# Antibody Variants Against a DUF3846 Protein

The target was a DUF3846 domain-containing protein from Oscillospiraceae.

Target sequence: MKILVIEPEKAPYEKEIGDDIHDMQAIVGGCIEPIYFEPKETAIAWCNDEFLLNGSQPNRIVGNVLVHGTFFVSGNYMNEYGEWDSCSLTDDQIKKYSEMFETPIIVLEQMQATEIEVENTPDEEMADGPADKPEPEIAM

Starting antibody Fv, numbered sequentially along each chain: VH: QVQLVQSGAEVKKPGASVKVSCKASGYTFTDHFMNWVRQAPGQGLEWMGEILPLVGKTYYDEKFQGRVTMTRDTSISTAYMELSRLRSDDTAVYYCARAGLTVRTGLAYWGQGTTVTVSS VL: DIQMTQSPSFLSASVGDRVTITCRASQSIYNYLAWYQQKPEKAPKRLIYKASTLTSGVPSRFSGSGSGTEFTLTISSLQPEDFATYYCQQYVLLPLTFGQGTKLEIK

Predicted starting complex, target first:
Amino acid sequence: MKILVIEPEKAPYEKEIGDDIHDMQAIVGGCIEPIYFEPKETAIAWCNDEFLLNGSQPNRIVGNVLVHGTFFVSGNYMNEYGEWDSCSLTDDQIKKYSEMFETPIIVLEQMQATEIEVENTPDEEMADGPADKPEPEIAM
Amino acid sequence: QVQLVQSGAEVKKPGASVKVSCKASGYTFTDHFMNWVRQAPGQGLEWMGEILPLVGKTYYDEKFQGRVTMTRDTSISTAYMELSRLRSDDTAVYYCARAGLTVRTGLAYWGQGTTVTVSS
Amino acid sequence: DIQMTQSPSFLSASVGDRVTITCRASQSIYNYLAWYQQKPEKAPKRLIYKASTLTSGVPSRFSGSGSGTEFTLTISSLQPEDFATYYCQQYVLLPLTFGQGTKLEIK
């Protein structure tokens, strides 16, 4: 199954894994917890269920959750038994979610520190970018 | 233990602004979204928006977009909600609230509430 | 936006009664549902999260069930301190939305 892996401080990358729960647990380094961030329900993020307790560093905002540590995104579909199941991401989904999760939270934090420094230095020419309004975002 | 302590009651005239503070303690302030929820007298709970203190990212309910500003000061672990161009129907108790320690927990911790009264 | 509808809006019951409050979502929220109890002039208190997980310290007479679009809160034997307003809330998607509330009164 083709997934998108997001490690702290790294760009997203695709990976092929088996569909066994042990393969999923190995990615996040423990028990998995889903985060439903896609309103069409076509993809799910999978994180470590103890990421606030295990000393992991901040990684990305997923829905309305600041995820710590490595997480990954898989496809999601309704199977022939009427149950939700994991599947490979499509190439379009890989592109979409690679863009969505491109920027580690530490880089956004650094950009904010730079903006504060620029505001305290009034002669800066190219540093007055406005605080961005939040884009509409799928919660979770 | 987690505590959220809000600023005192406010009385405002229509057209004014109000800024409510929420001081957090007992956890890493930057790790969690802070939510703001209000309740008009005799009415239900209404989510207004949230802020991630680490980077100041905000999400607002559409009905408050353009009137609400959520900010924070990480040096004193305090979140702020400012509502401008106040109307009489903004009279409510305003709460700050935070989710629990794990994902998918709802709003586990609540401030005591701040009563804002808007009257002419 | 996900609409949350509670039933009933008002409920009158006696101490010792079994009480059930229903919450319906306008679309699937999986198990991302919380139940809150609110007493007059107090902040809400989370009773249940993940549809059925009891918050630590909440009496075992409270239970939650359901998934997808239909959920229930049950109080198995009503106590005097349980007379309050109860809210359901989805937290799967922004904006976070609450049911309109169920006021539980002593008969």

All structures were modelled and all binding effects predicted from them, not measured.

## Mutant 1: Heavy-chain position 50

Changing E to N at heavy-chain position 50 left predicted binding about the same. The CDR-H2 glutamate had only grazed target N64, and asparagine found no steady partner, so little seemed to be at stake. The starting design remained the parent, the basis for the next edit.

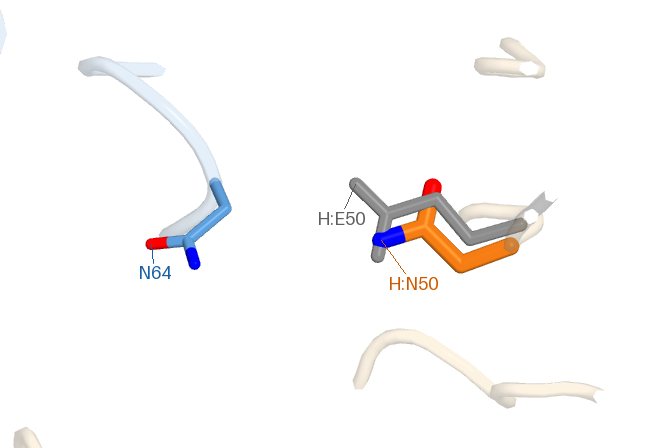
E to N at heavy-chain position 50, with the old side chain gray, the new one orange and target N64 blue. Each close-up shows one of several predicted models, with close polar atoms joined by dashes; only those that persist from model to model count as bonds in the text.

## Mutant 2: Light-chain positions 30 and 93

With Y to I at position 30 and L to I at position 93, this light-chain mutant came out level in the prediction and was set aside. In CDR-L1, isoleucine lay against target Y36 and E41 but lacked the tyrosine's hydrogen bond to E41 and its contact with target W84. In CDR-L3, I93 met target P39 more fully than leucine had. The pose shifted, and heavy-chain H32 left target L52, so gains and losses may have cancelled.

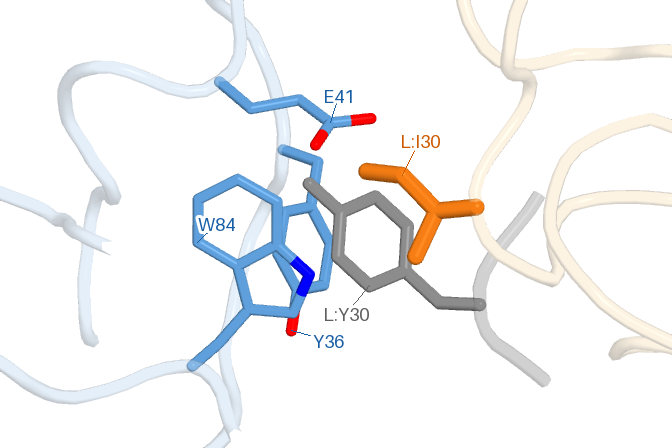
Y to I at light-chain position 30, with target Y36, E41 and W84.

## Mutant 3: Heavy-chain position 33

The edit F to I at heavy-chain position 33 was expected to hurt severely and was dropped. This CDR-H1 ring had rested on target I61, N64 and V65, and without it the antibody could not be placed reliably. A smaller, branched side chain probably could not cover that largely nonpolar patch.

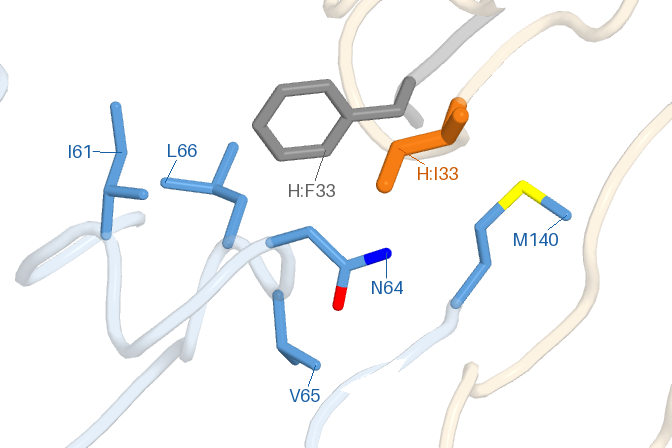
F to I at heavy-chain position 33, with target I61, N64, V65 and L66.

## Mutant 4: Heavy-chain position 32

H to I at heavy-chain position 32 made no clear difference to the prediction, and the parent stayed. Both side chains leaned on target L52 from CDR-H1, suggesting that this contact did not need histidine's polar ring.

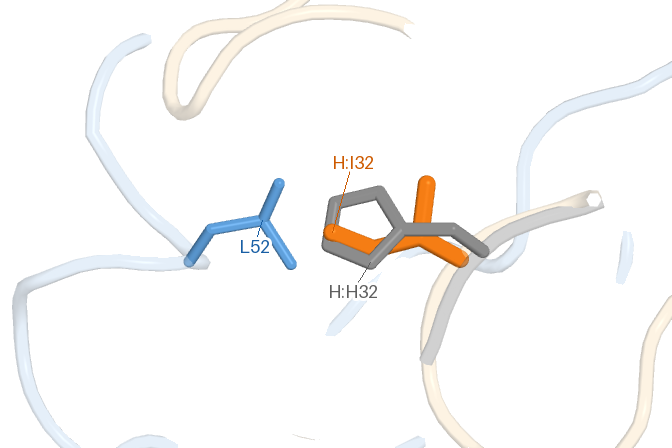
H to I at heavy-chain position 32, beside target L52.

## Mutant 5: Heavy-chain position 104

The mutant with R to N at heavy-chain position 104 came out ahead in the prediction. The CDR-H3 arginine had merely brushed target E33 and P34, whereas asparagine hydrogen-bonded to the P34 backbone. Light-chain L93 also settled against target P39. A short amide apparently suited this spot better than a long, flexible cation, and the mutant became the parent.

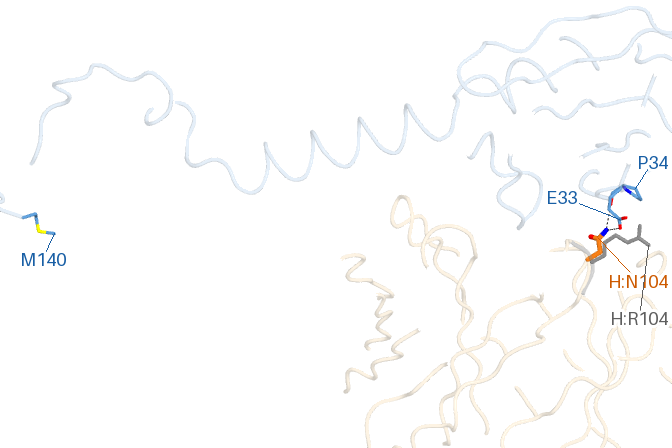
R to N at heavy-chain position 104, with target E33 and P34.

## Mutant 6: Heavy-chain position 102

T to W at heavy-chain position 102 was expected neither to help nor to hurt and was not kept. Threonine in CDR-H3 had scarcely reached target D49, while tryptophan spread over target D49, E50 and L53 in a shifted pose. Covering acidic groups without balancing their charge may have offset the added packing.

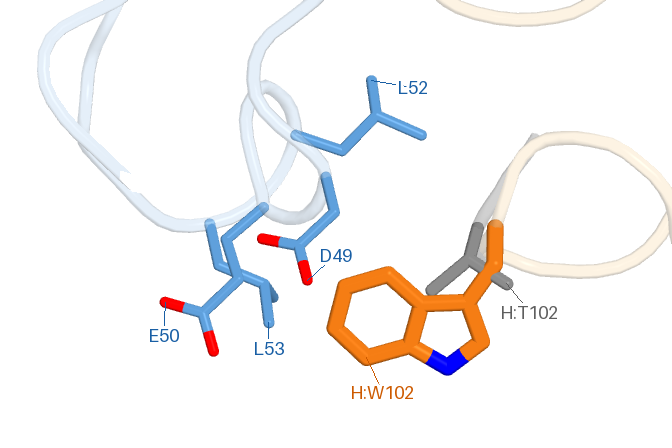
T to W at heavy-chain position 102, with target D49, E50 and L53.

## Mutant 7: Heavy-chain positions 32 and 55

Together, the heavy-chain edits H to W at position 32 and V to K at position 55 gave a far poorer predicted binder, and both were discarded. H32 had touched target L52, and V55 in CDR-H2 had nestled against target helix residues I105, L108 and E109. The mutant had no dependable pose. Tryptophan may have been too bulky, or lysine costly to bury against the helix, but neither edit was tested alone.

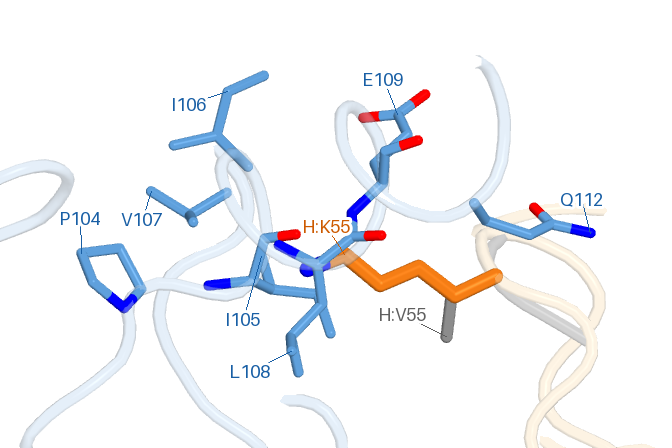
V to K at heavy-chain position 55, overlaid on the parent's pose, with target I105, L108, E109 and Q112.

## Mutant 8: Heavy-chain position 101

Predicted binding held steady after L to R at heavy-chain position 101, so leucine stayed. It had skimmed target L52, and arginine only skimmed target L52 and L53. Neither seemed to contribute much from this part of CDR-H3.

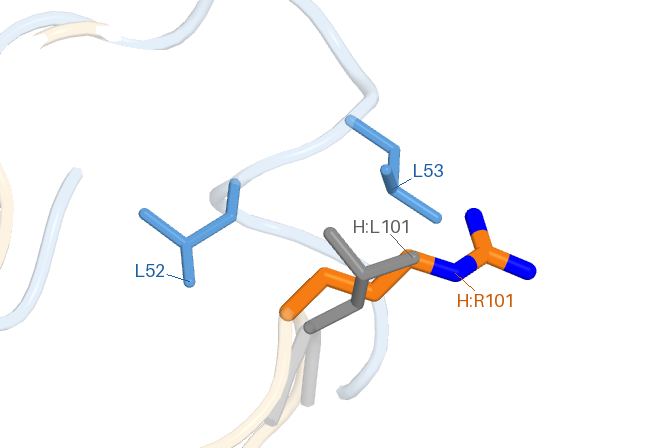
L to R at heavy-chain position 101, near target L52 and L53.

## Mutant 9: Heavy-chain position 102 and light-chain position 30

Combining T to R at heavy-chain position 102 with Y to H at light-chain position 30 produced a better predicted binder. Where threonine had hardly met target D49, arginine formed salt bridges with target D49 and E50 and hydrogen-bonded to the D49 backbone. The light-chain tyrosine had lain against target Y36, E41 and W84; histidine contacted Y36 and E41 and hydrogen-bonded to the latter. Light-chain L93 lost its packing with target P39.

Charge pairing was a plausible explanation, given the neutral result with tryptophan at heavy-chain position 102, but the credit could not be divided. Both edits entered the parent.

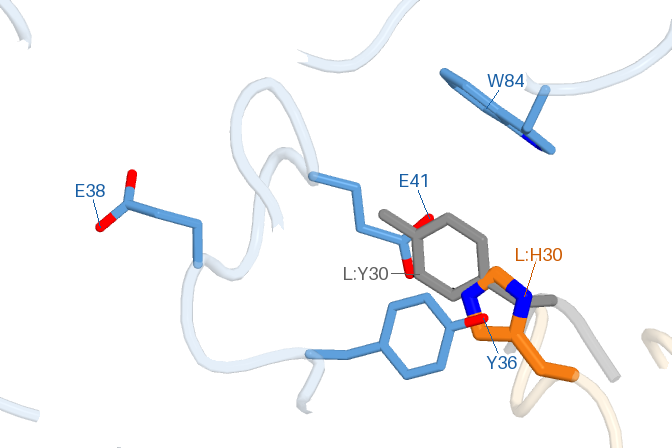
Y to H at light-chain position 30, with target Y36, E41 and W84.

## Mutant 10: Heavy-chain position 59

Y to F at heavy-chain position 59 tied with the parent in the prediction and was not adopted. The CDR-H2 ring traded faint contact with target I61 and G63 for faint contact with G63 and N64. Heavy-chain E50 gained packing and a hydrogen bond with target N64, without evident benefit.

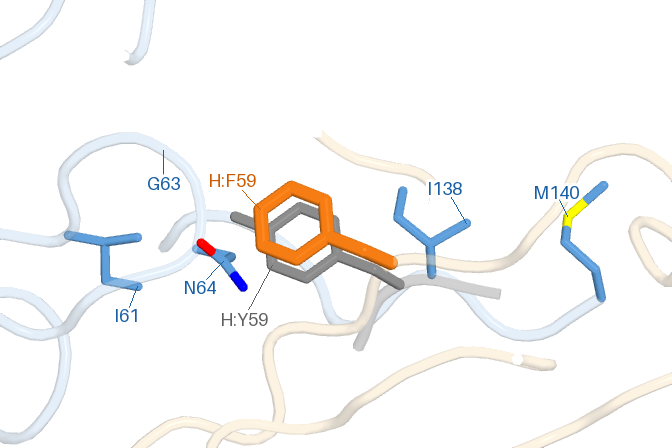
Y to F at heavy-chain position 59, with target I61, G63 and N64.

## Mutant 11: Heavy-chain position 32

The edit H to L at heavy-chain position 32 was expected to help and was carried forward. Leucine kept the contact with target L52, which heavy-chain D31 now joined, while heavy-chain E50 packed against and hydrogen-bonded to target N64. Isoleucine had been neutral in an earlier parent, so hydrophobicity alone was an unlikely explanation. Leucine's shape may have seated the loop better.

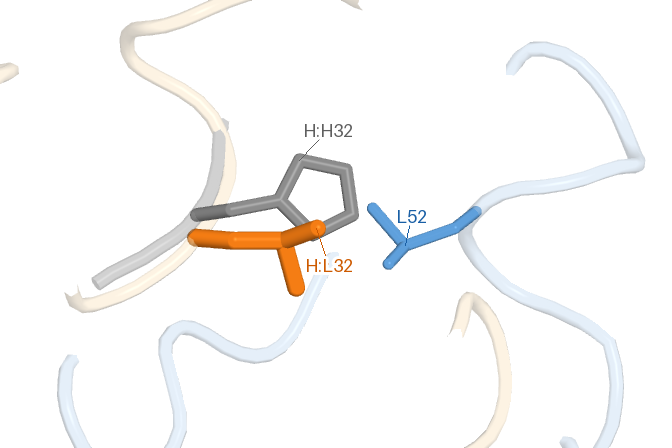
H to L at heavy-chain position 32, beside target L52.

## Mutant 12: Light-chain position 32

With Y to M at light-chain position 32, the antibody was expected to be a stronger binder and became the parent. Methionine in CDR-L1 preserved the packing against target Y36 but gave up tyrosine's hydrogen bond to the target P34 backbone. Meanwhile, heavy-chain V103 gained contact with target C47 and D49, and heavy-chain N104 hydrogen-bonded to target E33. The slimmer, flexible side chain perhaps gave CDR-H3 room to settle.

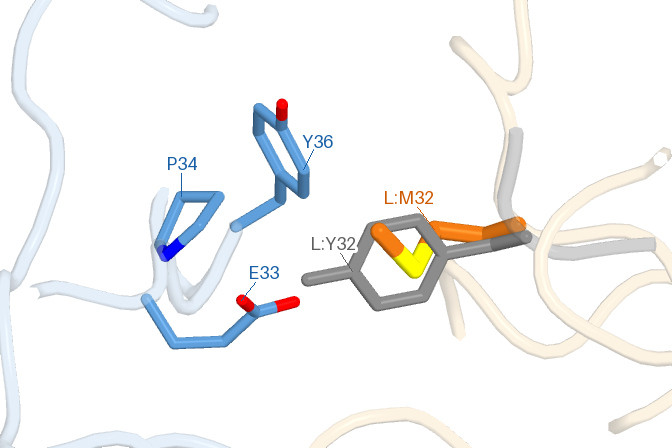
Y to M at light-chain position 32, with target E33, P34 and Y36.

## Mutant 13: Light-chain position 92

V to Y at light-chain position 92 brought no predicted advantage, and valine was retained. The CDR-L3 tyrosine kept valine's contact with target Y36 and added packing and a hydrogen bond with target E41. Light-chain H30, however, parted from target W84, possibly cancelling the gain.

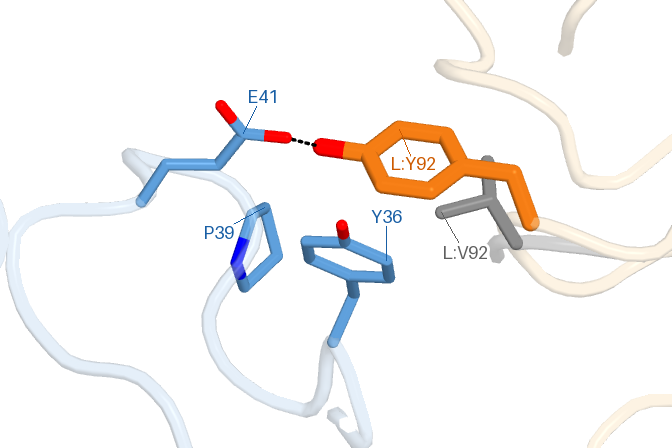
V to Y at light-chain position 92, with target Y36, P39 and E41.

## Mutant 14: Heavy-chain position 103

The mutant carrying V to Y at heavy-chain position 103 came out behind in the prediction and was dropped. Valine had fitted among target E33, C47, D49 and F51. Tyrosine instead met target E33, I35 and V65 and hydrogen-bonded to the P34 backbone. Heavy-chain N104 lost its bonds to target E33 and P34, and light-chain H30 left target W84. The large ring probably made its contacts at its neighbor's expense.

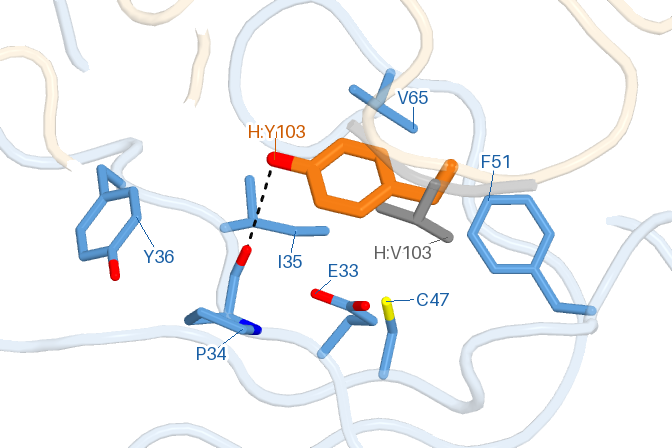
V to Y at heavy-chain position 103, with target E33, P34, I35, C47, F51 and V65.

## Mutant 15: Heavy-chain positions 31 and 57

The heavy-chain edits D to L at position 31 and K to V at position 57 were jointly neutral in the prediction, and neither was kept. In CDR-H1, leucine retained aspartate's contact with target H68 but not with target L52. In CDR-H2, valine touched target I61 as lysine had, while heavy-chain L54 lost target I105. The added hydrophobicity brought no new partners.

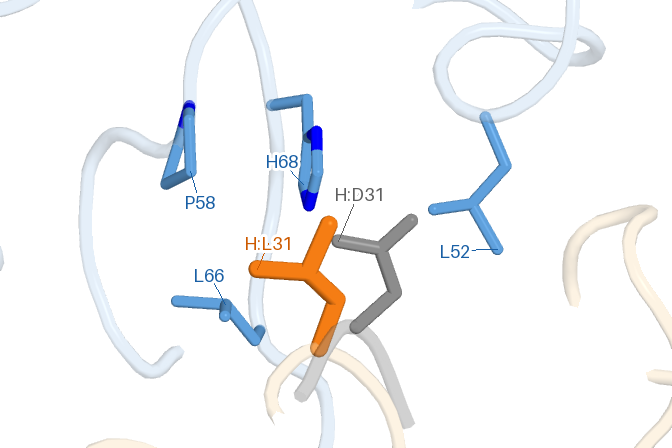
D to L at heavy-chain position 31, with target L52 and H68.

## Mutant 16: Light-chain position 94

L to T at light-chain position 94 gave a comparable predicted binder, leaving the parent unchanged. Either CDR-L3 side chain rested on target N64, whose polar amide apparently tolerated both.

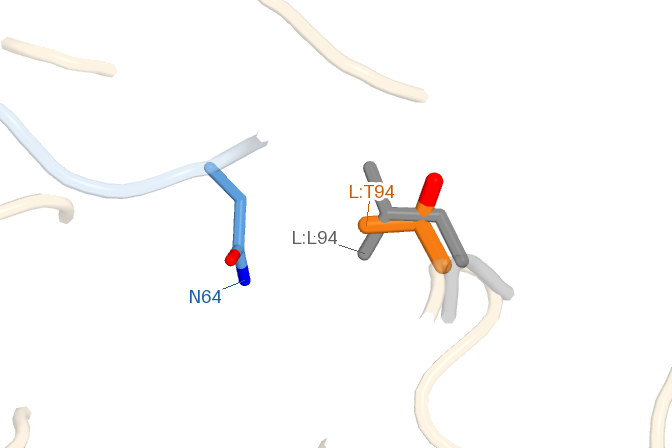
L to T at light-chain position 94, beside target N64.

## Mutant 17: Light-chain position 50

After K to A at light-chain position 50, expected binding was much the same, and lysine stayed. Alanine lost the CDR-L2 salt bridge to target E33 and made no lasting contact. In the heavy chain, R102 gained a hydrogen bond to the target D49 backbone, V103 exchanged target C47 and D49 for I35, and N104 lost its bond to target E33. Either the salt bridge mattered little or this rearrangement compensated.

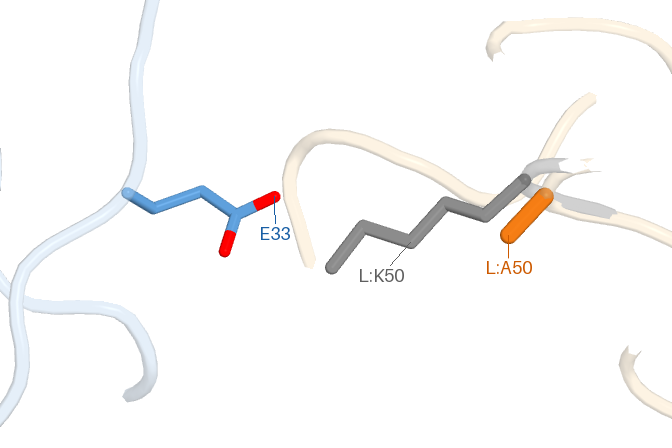
K to A at light-chain position 50, beside target E33.

## The final design and the target's preferences

Mutant 12 was the best overall and a far better predicted binder than the start. It carried heavy-chain L32, R102 and N104 with light-chain H30 and M32.

Final sequence: VH: QVQLVQSGAEVKKPGASVKVSCKASGYTFTDLFMNWVRQAPGQGLEWMGEILPLVGKTYYDEKFQGRVTMTRDTSISTAYMELSRLRSDDTAVYYCARAGLRVNTGLAYWGQGTTVTVSS VL: DIQMTQSPSFLSASVGDRVTITCRASQSIHNMLAWYQQKPEKAPKRLIYKASTLTSGVPSRFSGSGSGTEFTLTISSLQPEDFATYYCQQYVLLPLTFGQGTKLEIK

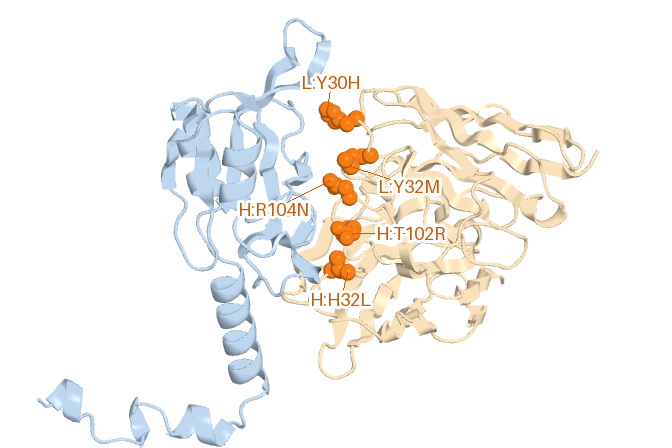
The final complex, with the target pale blue, the antibody pale orange and side chains that differ from the start as orange spheres.

The predictions favored nonpolar heavy-chain packing: aromatic F33 against target N64 and V65, leucine at position 32 against target L52, and L54 and V55 along the target helix at I105 and E109. In CDR-H3, they favored compact V103 and the short amide of N104, bonded to target E33 and the P34 backbone. Flexible light-chain M32 suited target Y36. Positively charged heavy-chain R102 near target E50 and hydrogen-bonding light-chain H30 near target E41 were favored as a pair.

The predictions argued against isoleucine at heavy-chain position 33, a bulky tyrosine at heavy-chain position 103, and heavy-chain W32 combined with K55. Extra contacts alone were not enough, especially when they displaced those of neighboring residues.